# Substitutions in a nanobody modelled against a cyanobacterial L,D-TPase catalytic domain-containing protein

Target sequence: MLLTRGFKQSLGSLILTASVCLLPTQTIAQAPLAAVLSPTLSAQNDTIASTVRRLEKSKRRWIEIKLSSQRLIAWEGKTPVYAVLISTGKDLTPTSPGVFAIQTRDRYARMRGADYDIADVPYTMYYDGSYAIHGAYWHHNFGTPVSHGCVNVAVNHARWLFNWATIGTPVVVR

Starting nanobody (both chains numbered sequentially): QVQLVESGGGLVQAEGSLRLSCLVSGDSFEYSLLGWYRQAPGKQREFVARIIGGDDIDYADSVRGRFTISKDNSKKTLYLQMGSLQPEDTAVYYCRLQTLRSYWGQGTQVTVSS

Structure prediction before any mutation:
Amino acid sequence: MLLTRGFKQSLGSLILTASVCLLPTQTIAQAPLAAVLSPTLSAQNDTIASTVRRLEKSKRRWIEIKLSSQRLIAWEGKTPVYAVLISTGKDLTPTSPGVFAIQTRDRYARMRGADYDIADVPYTMYYDGSYAIHGAYWHHNFGTPVSHGCVNVAVNHARWLFNWATIGTPVVVR
Amino acid sequence: QVQLVESGGGLVQAEGSLRLSCLVSGDSFEYSLLGWYRQAPGKQREFVARIIGGDDIDYADSVRGRFTISKDNSKKTLYLQMGSLQPEDTAVYYCRLQTLRSYWGQGTQVTVSS
């Protein structure tokens, strides 16, 4: 586990977050029992579908993560401009569906877990707390869910996405 | 088992050139992150250059434009071509292979005399 790194400098490409697709602050619970549990799978799916329809009618750049097919599609409105095989979370650590947006971007990020410590995870774009779309050079199992929840992309494709996307680019996982 | 063996160091005059080599055995060479680091006496090891795959390359600012990292997948050899060498480039140079963990060579000495 790694939390932060003293920051060394202001090149704008260093990071301060420890990430293993770990949720540093998952929730702030104390909600009323019945009223807050209302987002059902059906309501979430409706929200995703209405968001996709809105994005398709726009000129916005957005990213779709397709869990069942293990594909990422980069869109401009309704026009696909890039598509690649990816690897998302495995069964015990699944990648969560929903509507998100790119929050932060690091050319190199450090990611630690019980059996790994990778100081140079390239082209990392966080979209849901500690969950990110990033390059992965340590495996070639794209098309198969193998991660701890992050979206693994081959490095050359991650570089393209990193240069194409900006902070605020929508990320739709379904 | 992964092994990294550096070679090509030596004594060279300022403004001279050297080419370092690193032979890698064991793990996948072609797709991994490979890099050069250096350590001068009394200093911490510092980044010099890295290559991911075939064409994702980055350099420390202090060597950009003077050093060139490259590799030969068929020979499983990483290279560092060092030009316009200065006395402050004097250090032990280490080869690194990064997978889920880091592997390091034993180092090769580069000494640049004025």
């Amino acid at each position: 586990m790694l939390l932060t790194r003293g920051f060394k400098q202001s090149l704008g490409s260093l990071i301060l977050t420890a990430s293993v697709c770990l949720l540093p602050t998952q929730t702030i619970a104390q909600a009323p029992l019945a009223a807050v549990l209302s987002p059902t799978l059906s309501a979430q799916n409706d929200t995703i579908a209405s968001t996709v329809r809105r994005l398709e009618k726009s000129k916005r750049r957005w990213i779709e993560i397709k869990l069942s097919s293990q594909r990422l599609i980069a869109w401009e409105g309704k026009t696909p401009v890039y598509a690649v095989l990816i690897s998302t979370g495995k069964d015990l650590t699944p990648t969560s569906p929903g509507v998100f947006a790119i929050q932060t971007r690091d050319r190199y990020a450090r990611m630690r877990g019980a059996d790994y410590d990778i100081a140079d995870v390239p082209y990392t774009m966080y979209y849901d707390g500690s969950y990110a779309i990033h390059g992965a050079y340590w495996h070639h199992n794209f098309g198969t869910p193998v991660s701890h929840g992050c979206v693994n992309v081959a490095v050359n494709h991650a570089r393209w996405l990193f240069n194409w996307a900006t902070i605020g680019t929508p990320v739709v996982v379904r | 088992q992964v092994q990294l063996v550096e070679s090509g160091g030596g004594l060279v005059q300022a403004e001279g050139s050297l080419r370092l080599s690193c032979l890698v055995s064991g793990d996948s060479f072609e797709y991994s992150l490979l890099g050069w680091y250096r350590q001068a006496p009394g200093k911490q090891r510092e980044f010099v250059a890295r290559i991911i795959g075939g064409d994702d390359i980055d350099y420390a600012d202090s060597v950009r434009g003077r050093f060139t990292i490259s590799k030969d997948n068929s020979k499983k050899t990483l290279y560092l071509q060092m030009g316009s060498l200065q006395p402050e480039d004097t250090a032990v140079y280490y080869c690194r292979l990064q997978t889920l963990r880091s592997y390091w060579g034993q180092g090769t000495q580069v000494t640049v005399s004025s």

All structures and outcomes below were computed, and none was tested experimentally.

## 1. Y31E+D56E

In the starting nanobody, Y31 of CDR1 lay against target H140, while D56 of CDR2 hydrogen-bonded to target Y123 and formed a salt bridge with R159. The double substitution scored far below the start. No reliable binding pose emerged, and the loss could not be assigned to either change.

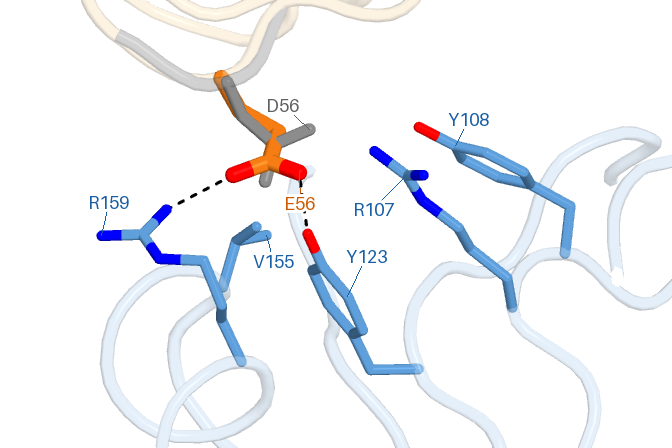
D56E near target R107, Y108, Y123, V155 and R159, with the old side chain gray, the new one orange and target residues blue. Throughout, dashed lines are the polar contacts of just the one model drawn; the text follows the consensus of the predictions, so the two can differ.

## 2. L100V

L100 of CDR3 touched target Y116, I118 and W138 and made a main-chain hydrogen bond with D117. With valine, predicted binding was weaker. The hydrogen bond and W138 contact survived, but the shorter side chain apparently could not reach Y116 or I118.

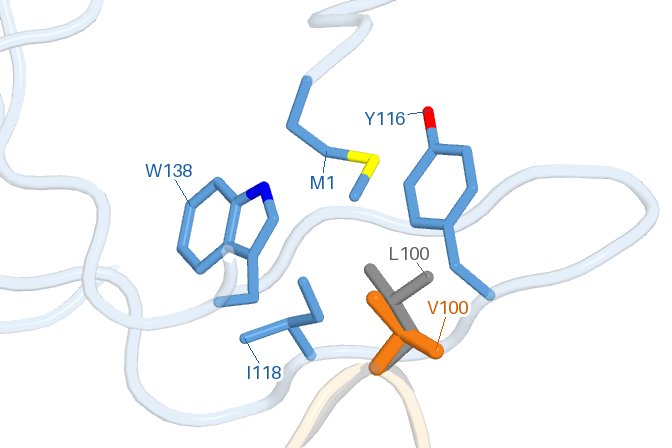
L100V with target M1, Y116, I118 and W138.

## 3. I52V+T99E

I52 of CDR2 sat against target P122, Y137 and V155, and T99 of CDR3 only grazed I118, Y137 and W138. Together the substitutions were computed to be highly unfavorable, leaving no dependable pose. Reduced hydrophobic packing at 52 or a charge beside nonpolar residues at 99 could have been responsible.

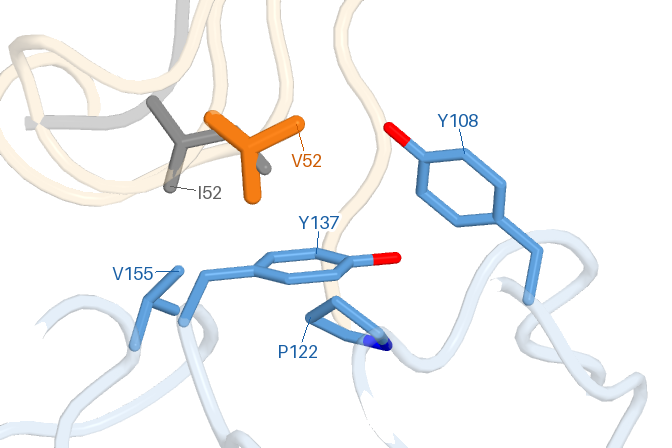
I52V amid target Y108, P122, Y137 and V155.

## 4. Y31K+R50H

Y31 contacted target H140, and R50 of CDR2 rested on target Y108 and formed a salt bridge with D120. This design scored about level with the incumbent, still the starting sequence, and was not adopted. K31 kept the H140 contact. H50 lacked the salt bridge but hydrogen-bonded to Y108, and binder Q98 reached target I118, so gains may have offset the loss.

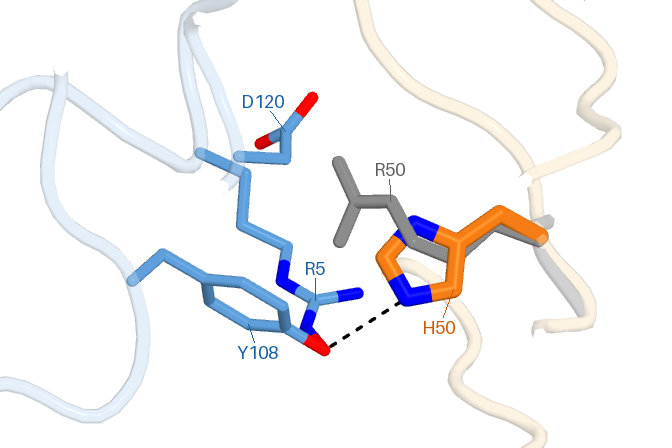
R50H beside target R5, Y108 and D120.

## 5. Y31I+T99W

Before substitution, Y31 touched target H140 and T99 merely skirted I118, Y137 and W138. The modelled interface improved, and this design became the incumbent. I31 met both H140 and W138, while W99 lay against W138 and hydrogen-bonded to its backbone. Fuller coverage of that tryptophan plausibly helped, although neither substitution was tested alone. Among other shifts, binder D58 gained a salt bridge with target R107, and binder D55 lost its bridge with R159.

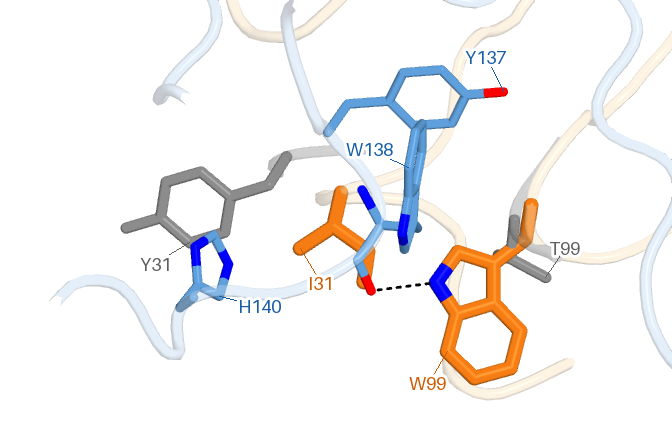
Y31I+T99W with target Y137, W138 and H140.

## 6. Q98N

Q98 of CDR3 now hydrogen-bonded to target D120. Shortening it to asparagine gave a design that scored below the incumbent. N98 retained the bond and added contact with Y137, so the contacts did not explain the decline.

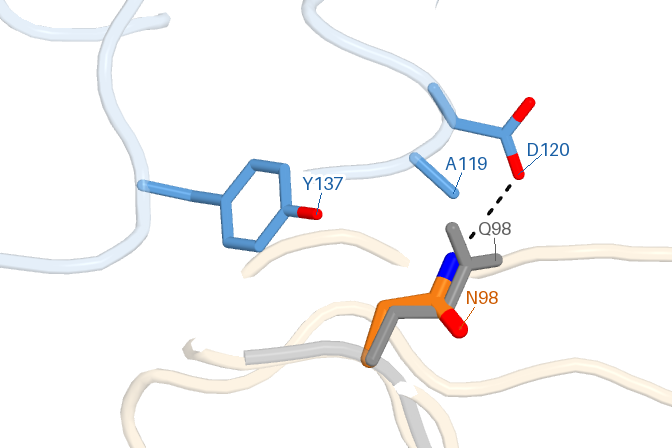
Q98N near target A119, D120 and Y137.

## 7. W99H

W99 engaged target W138 through packing and a hydrogen bond to its backbone. Histidine left predicted binding essentially unchanged, and tryptophan was kept. H99 reproduced both interactions, suggesting that a smaller ring with a hydrogen-bond donor could serve. Elsewhere, binder L100 gained target Y116, while the I31 contact with W138 and the D58 salt bridge with R107 disappeared.

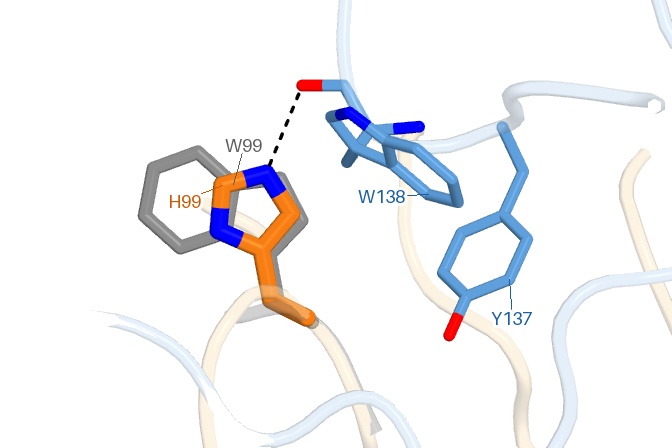
W99H alongside target Y137 and W138.

## 8. L33S

L33 of CDR1 lay against target Y137. Serine was computed to be favorable and was carried forward. S33 preserved the Y137 contact and hydrogen-bonded to D120, probably a better match than leucine for that carboxylate. Binder Q98 switched from D120 to the backbone of target D117 and touched I118, while L100 regained Y116.

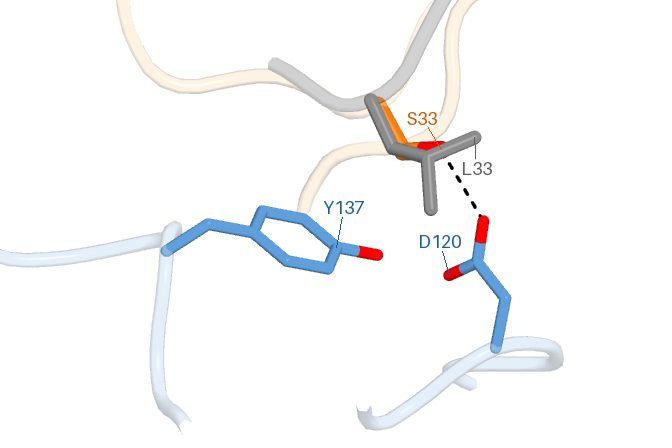
L33S with target D120 and Y137.

## 9. R50P

R50 contacted target Y108 and paired with the charge of D120. With proline, the design scored far below the incumbent and had no trustworthy pose. Because histidine had been tolerated alongside Y31K, the missing charge alone seemed an insufficient explanation. Proline may have distorted the strand leading into CDR2 or failed to reach Y108.

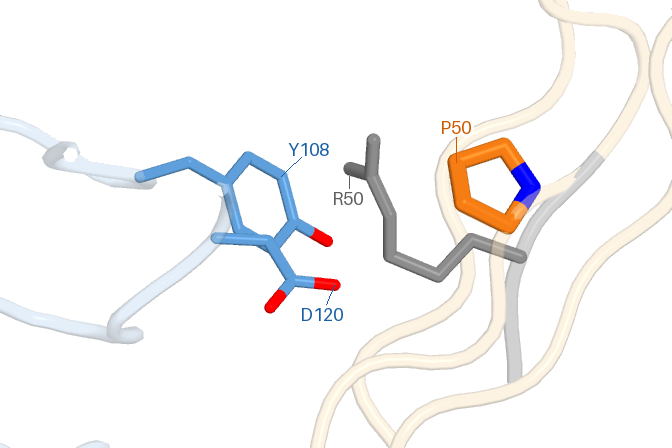
R50P, superimposed on the earlier design's pose, with target Y108 and D120.

## 10. I31R

I31 rested against target H140. On its replacement by arginine, the modelled interface deteriorated. R31 added a hydrogen bond to H140, but binder W99 lost its bond to the W138 backbone, I52 left V155, and D56 lost a salt bridge with R107. These losses may have outweighed the gains. Lysine had been tolerated in design 4, so positive charge itself was not clearly at fault.

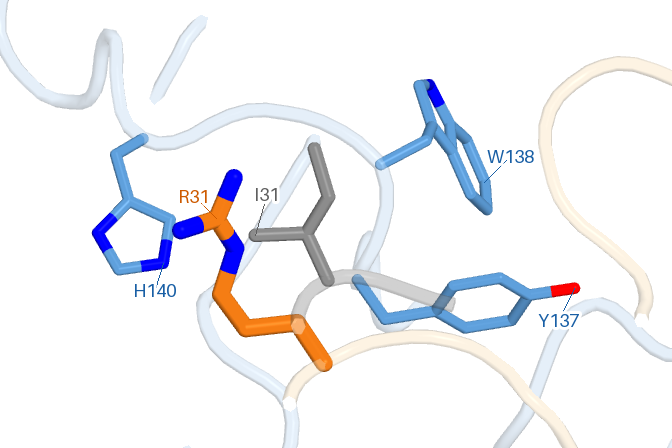
I31R near target Y137, W138 and H140.

## 11. D58L

D58 of CDR2 touched target R107 and Y108, forming a salt bridge with the arginine. Predicted binding was much weaker with leucine. L58 contacted only Y108, and a nonpolar group presumably suited this arginine-rich surface poorly. The salt bridge was unlikely to be the whole explanation, since design 7 had lost it without penalty.

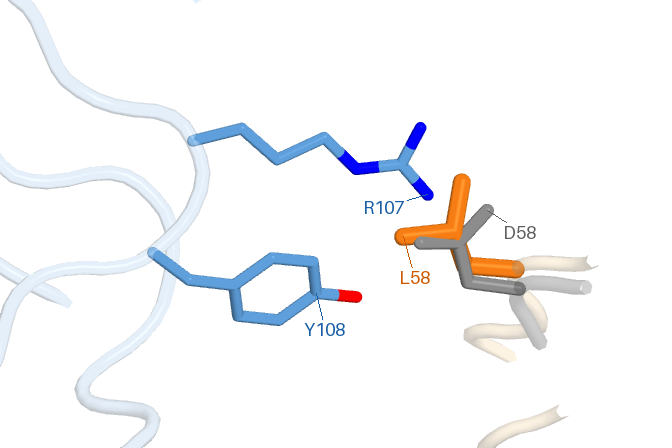
D58L beside target R107 and Y108.

## 12. S33Q+Q98I

S33 hydrogen-bonded to target D120 and touched Y137, while Q98 bonded to the D117 backbone and touched I118. The pair proved strongly unfavorable in the computation. Q33 kept Y137 but bonded to the backbone of D120. I98 kept I118 and made a backbone hydrogen bond with Y137, yet lost the bond to D117. Binder R96 gained a salt bridge with D120, and L100 lost Y116. Disruption of the polar network was a likely cause, though the substitutions could not be separated.

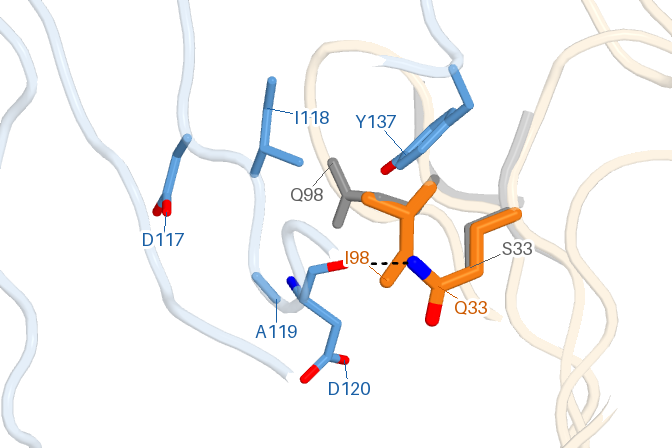
S33Q+Q98I with target D117, I118, A119, D120 and Y137.

## 13. I31A+R101E

I31 contacted target H140, whereas R101 of CDR3 only brushed target D117. The modelled interface deteriorated sharply. A31 scarcely reached H140 or Y137, E101 remained marginally in touch with D117, and binder W99 again lost its bond to the W138 backbone. Lost packing at 31, repulsion between E101 and D117, or both could account for the result.

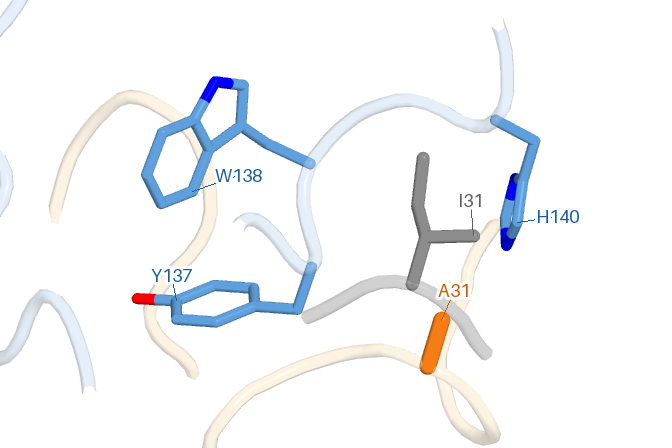
I31A near target Y137, W138 and H140.

## 14. L100V

In the incumbent, L100 touched target Y116 and W138 and made its main-chain bond with D117. Valine in this background scored below leucine. Only the hydrogen bond remained, which, as in design 2, suggested that leucine's length was needed to reach the aromatic side chains.

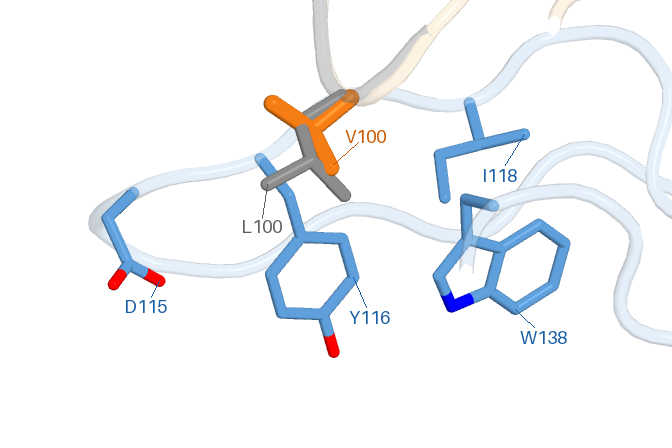
L100V with target D115, Y116, I118 and W138.

## 15. D55Y

D55 of CDR2 made only glancing contact with target R159. Tyrosine weakened predicted binding. Y55 touched N156 and formed a backbone hydrogen bond with R159, but neighboring binder D56 shifted toward Y108, giving up V155 and its salt bridge with R159. The ring may have displaced a more useful interaction than it supplied.

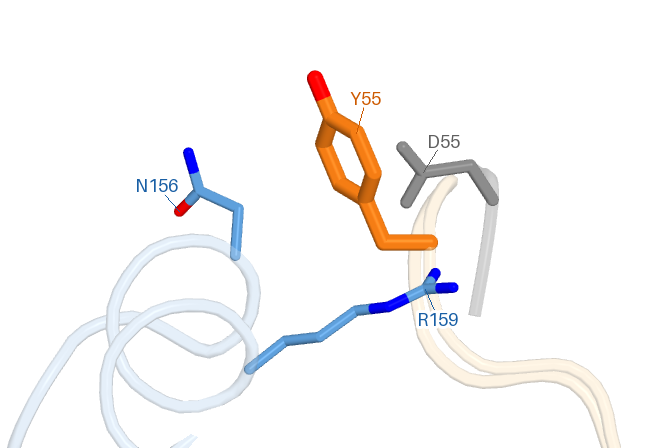
D55Y beside target N156 and R159.

## 16. S102G

S102 of CDR3 had no persistent contact with the target. The glycine design scored above the incumbent and replaced it. G102 only grazed target D117, so direct contacts did not account for the gain. Greater backbone freedom may have helped the loop settle.

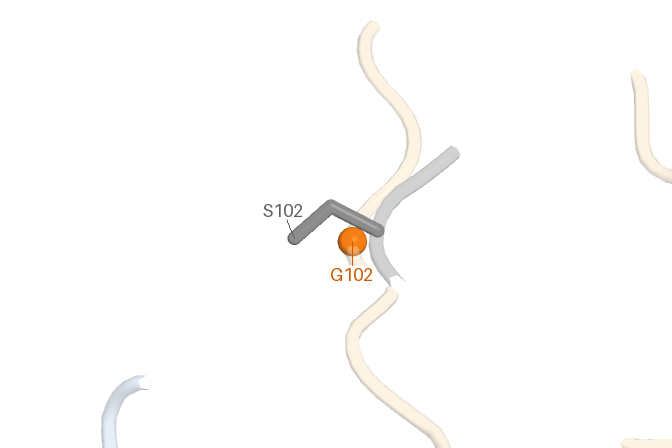
S102G, with no target residue close enough to be drawn.

## Final design and preferences of the target

The best design carried Y31I+L33S+T99W+S102G. It scored far above the start, and its interface was predicted with confidence.

Final nanobody: QVQLVESGGGLVQAEGSLRLSCLVSGDSFEISSLGWYRQAPGKQREFVARIIGGDDIDYADSVRGRFTISKDNSKKTLYLQMGSLQPEDTAVYYCRLQWLRGYWGQGTQVTVSS

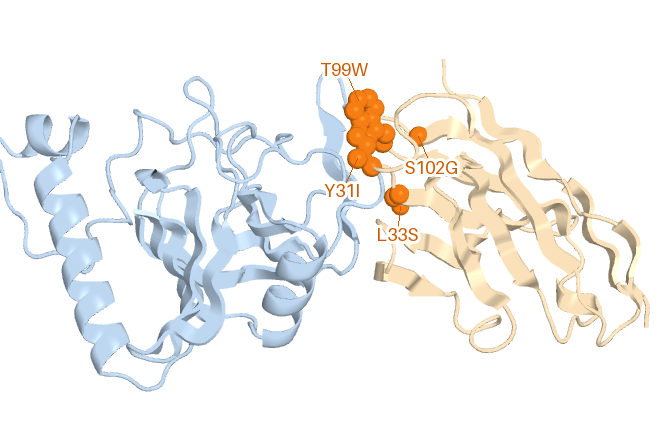
The whole final complex, with the target pale blue, the binder pale orange and side chains differing from the start as orange spheres.

Around target Y116, W138 and H140, the predictions favored isoleucine at binder position 31, a hydrogen-bonding ring at 99 (tryptophan or histidine), and leucine at 100, whose main chain bonded with D117. Along target D117 to D120, they favored polar side chains of suitable length, serine at 33 and glutamine at 98, with glycine nearby at 102.

In CDR2, binder R50 linked target Y108 and D120, and I52 covered P122, Y137 and V155. Aspartates suited the target's arginines, with D58 engaging R107 and D56 engaging both R107 and R159, although positions 52 and 56 were never varied alone.

The predictions argued against proline at 50, leucine at 58, tyrosine at 55, arginine at 31, and shortening Q98 or L100. Glutamate at 31, 56, 99 or 101 appeared only in strongly unfavorable pairs, as did A31, Q33, V52 and I98, so their individual effects remained unresolved.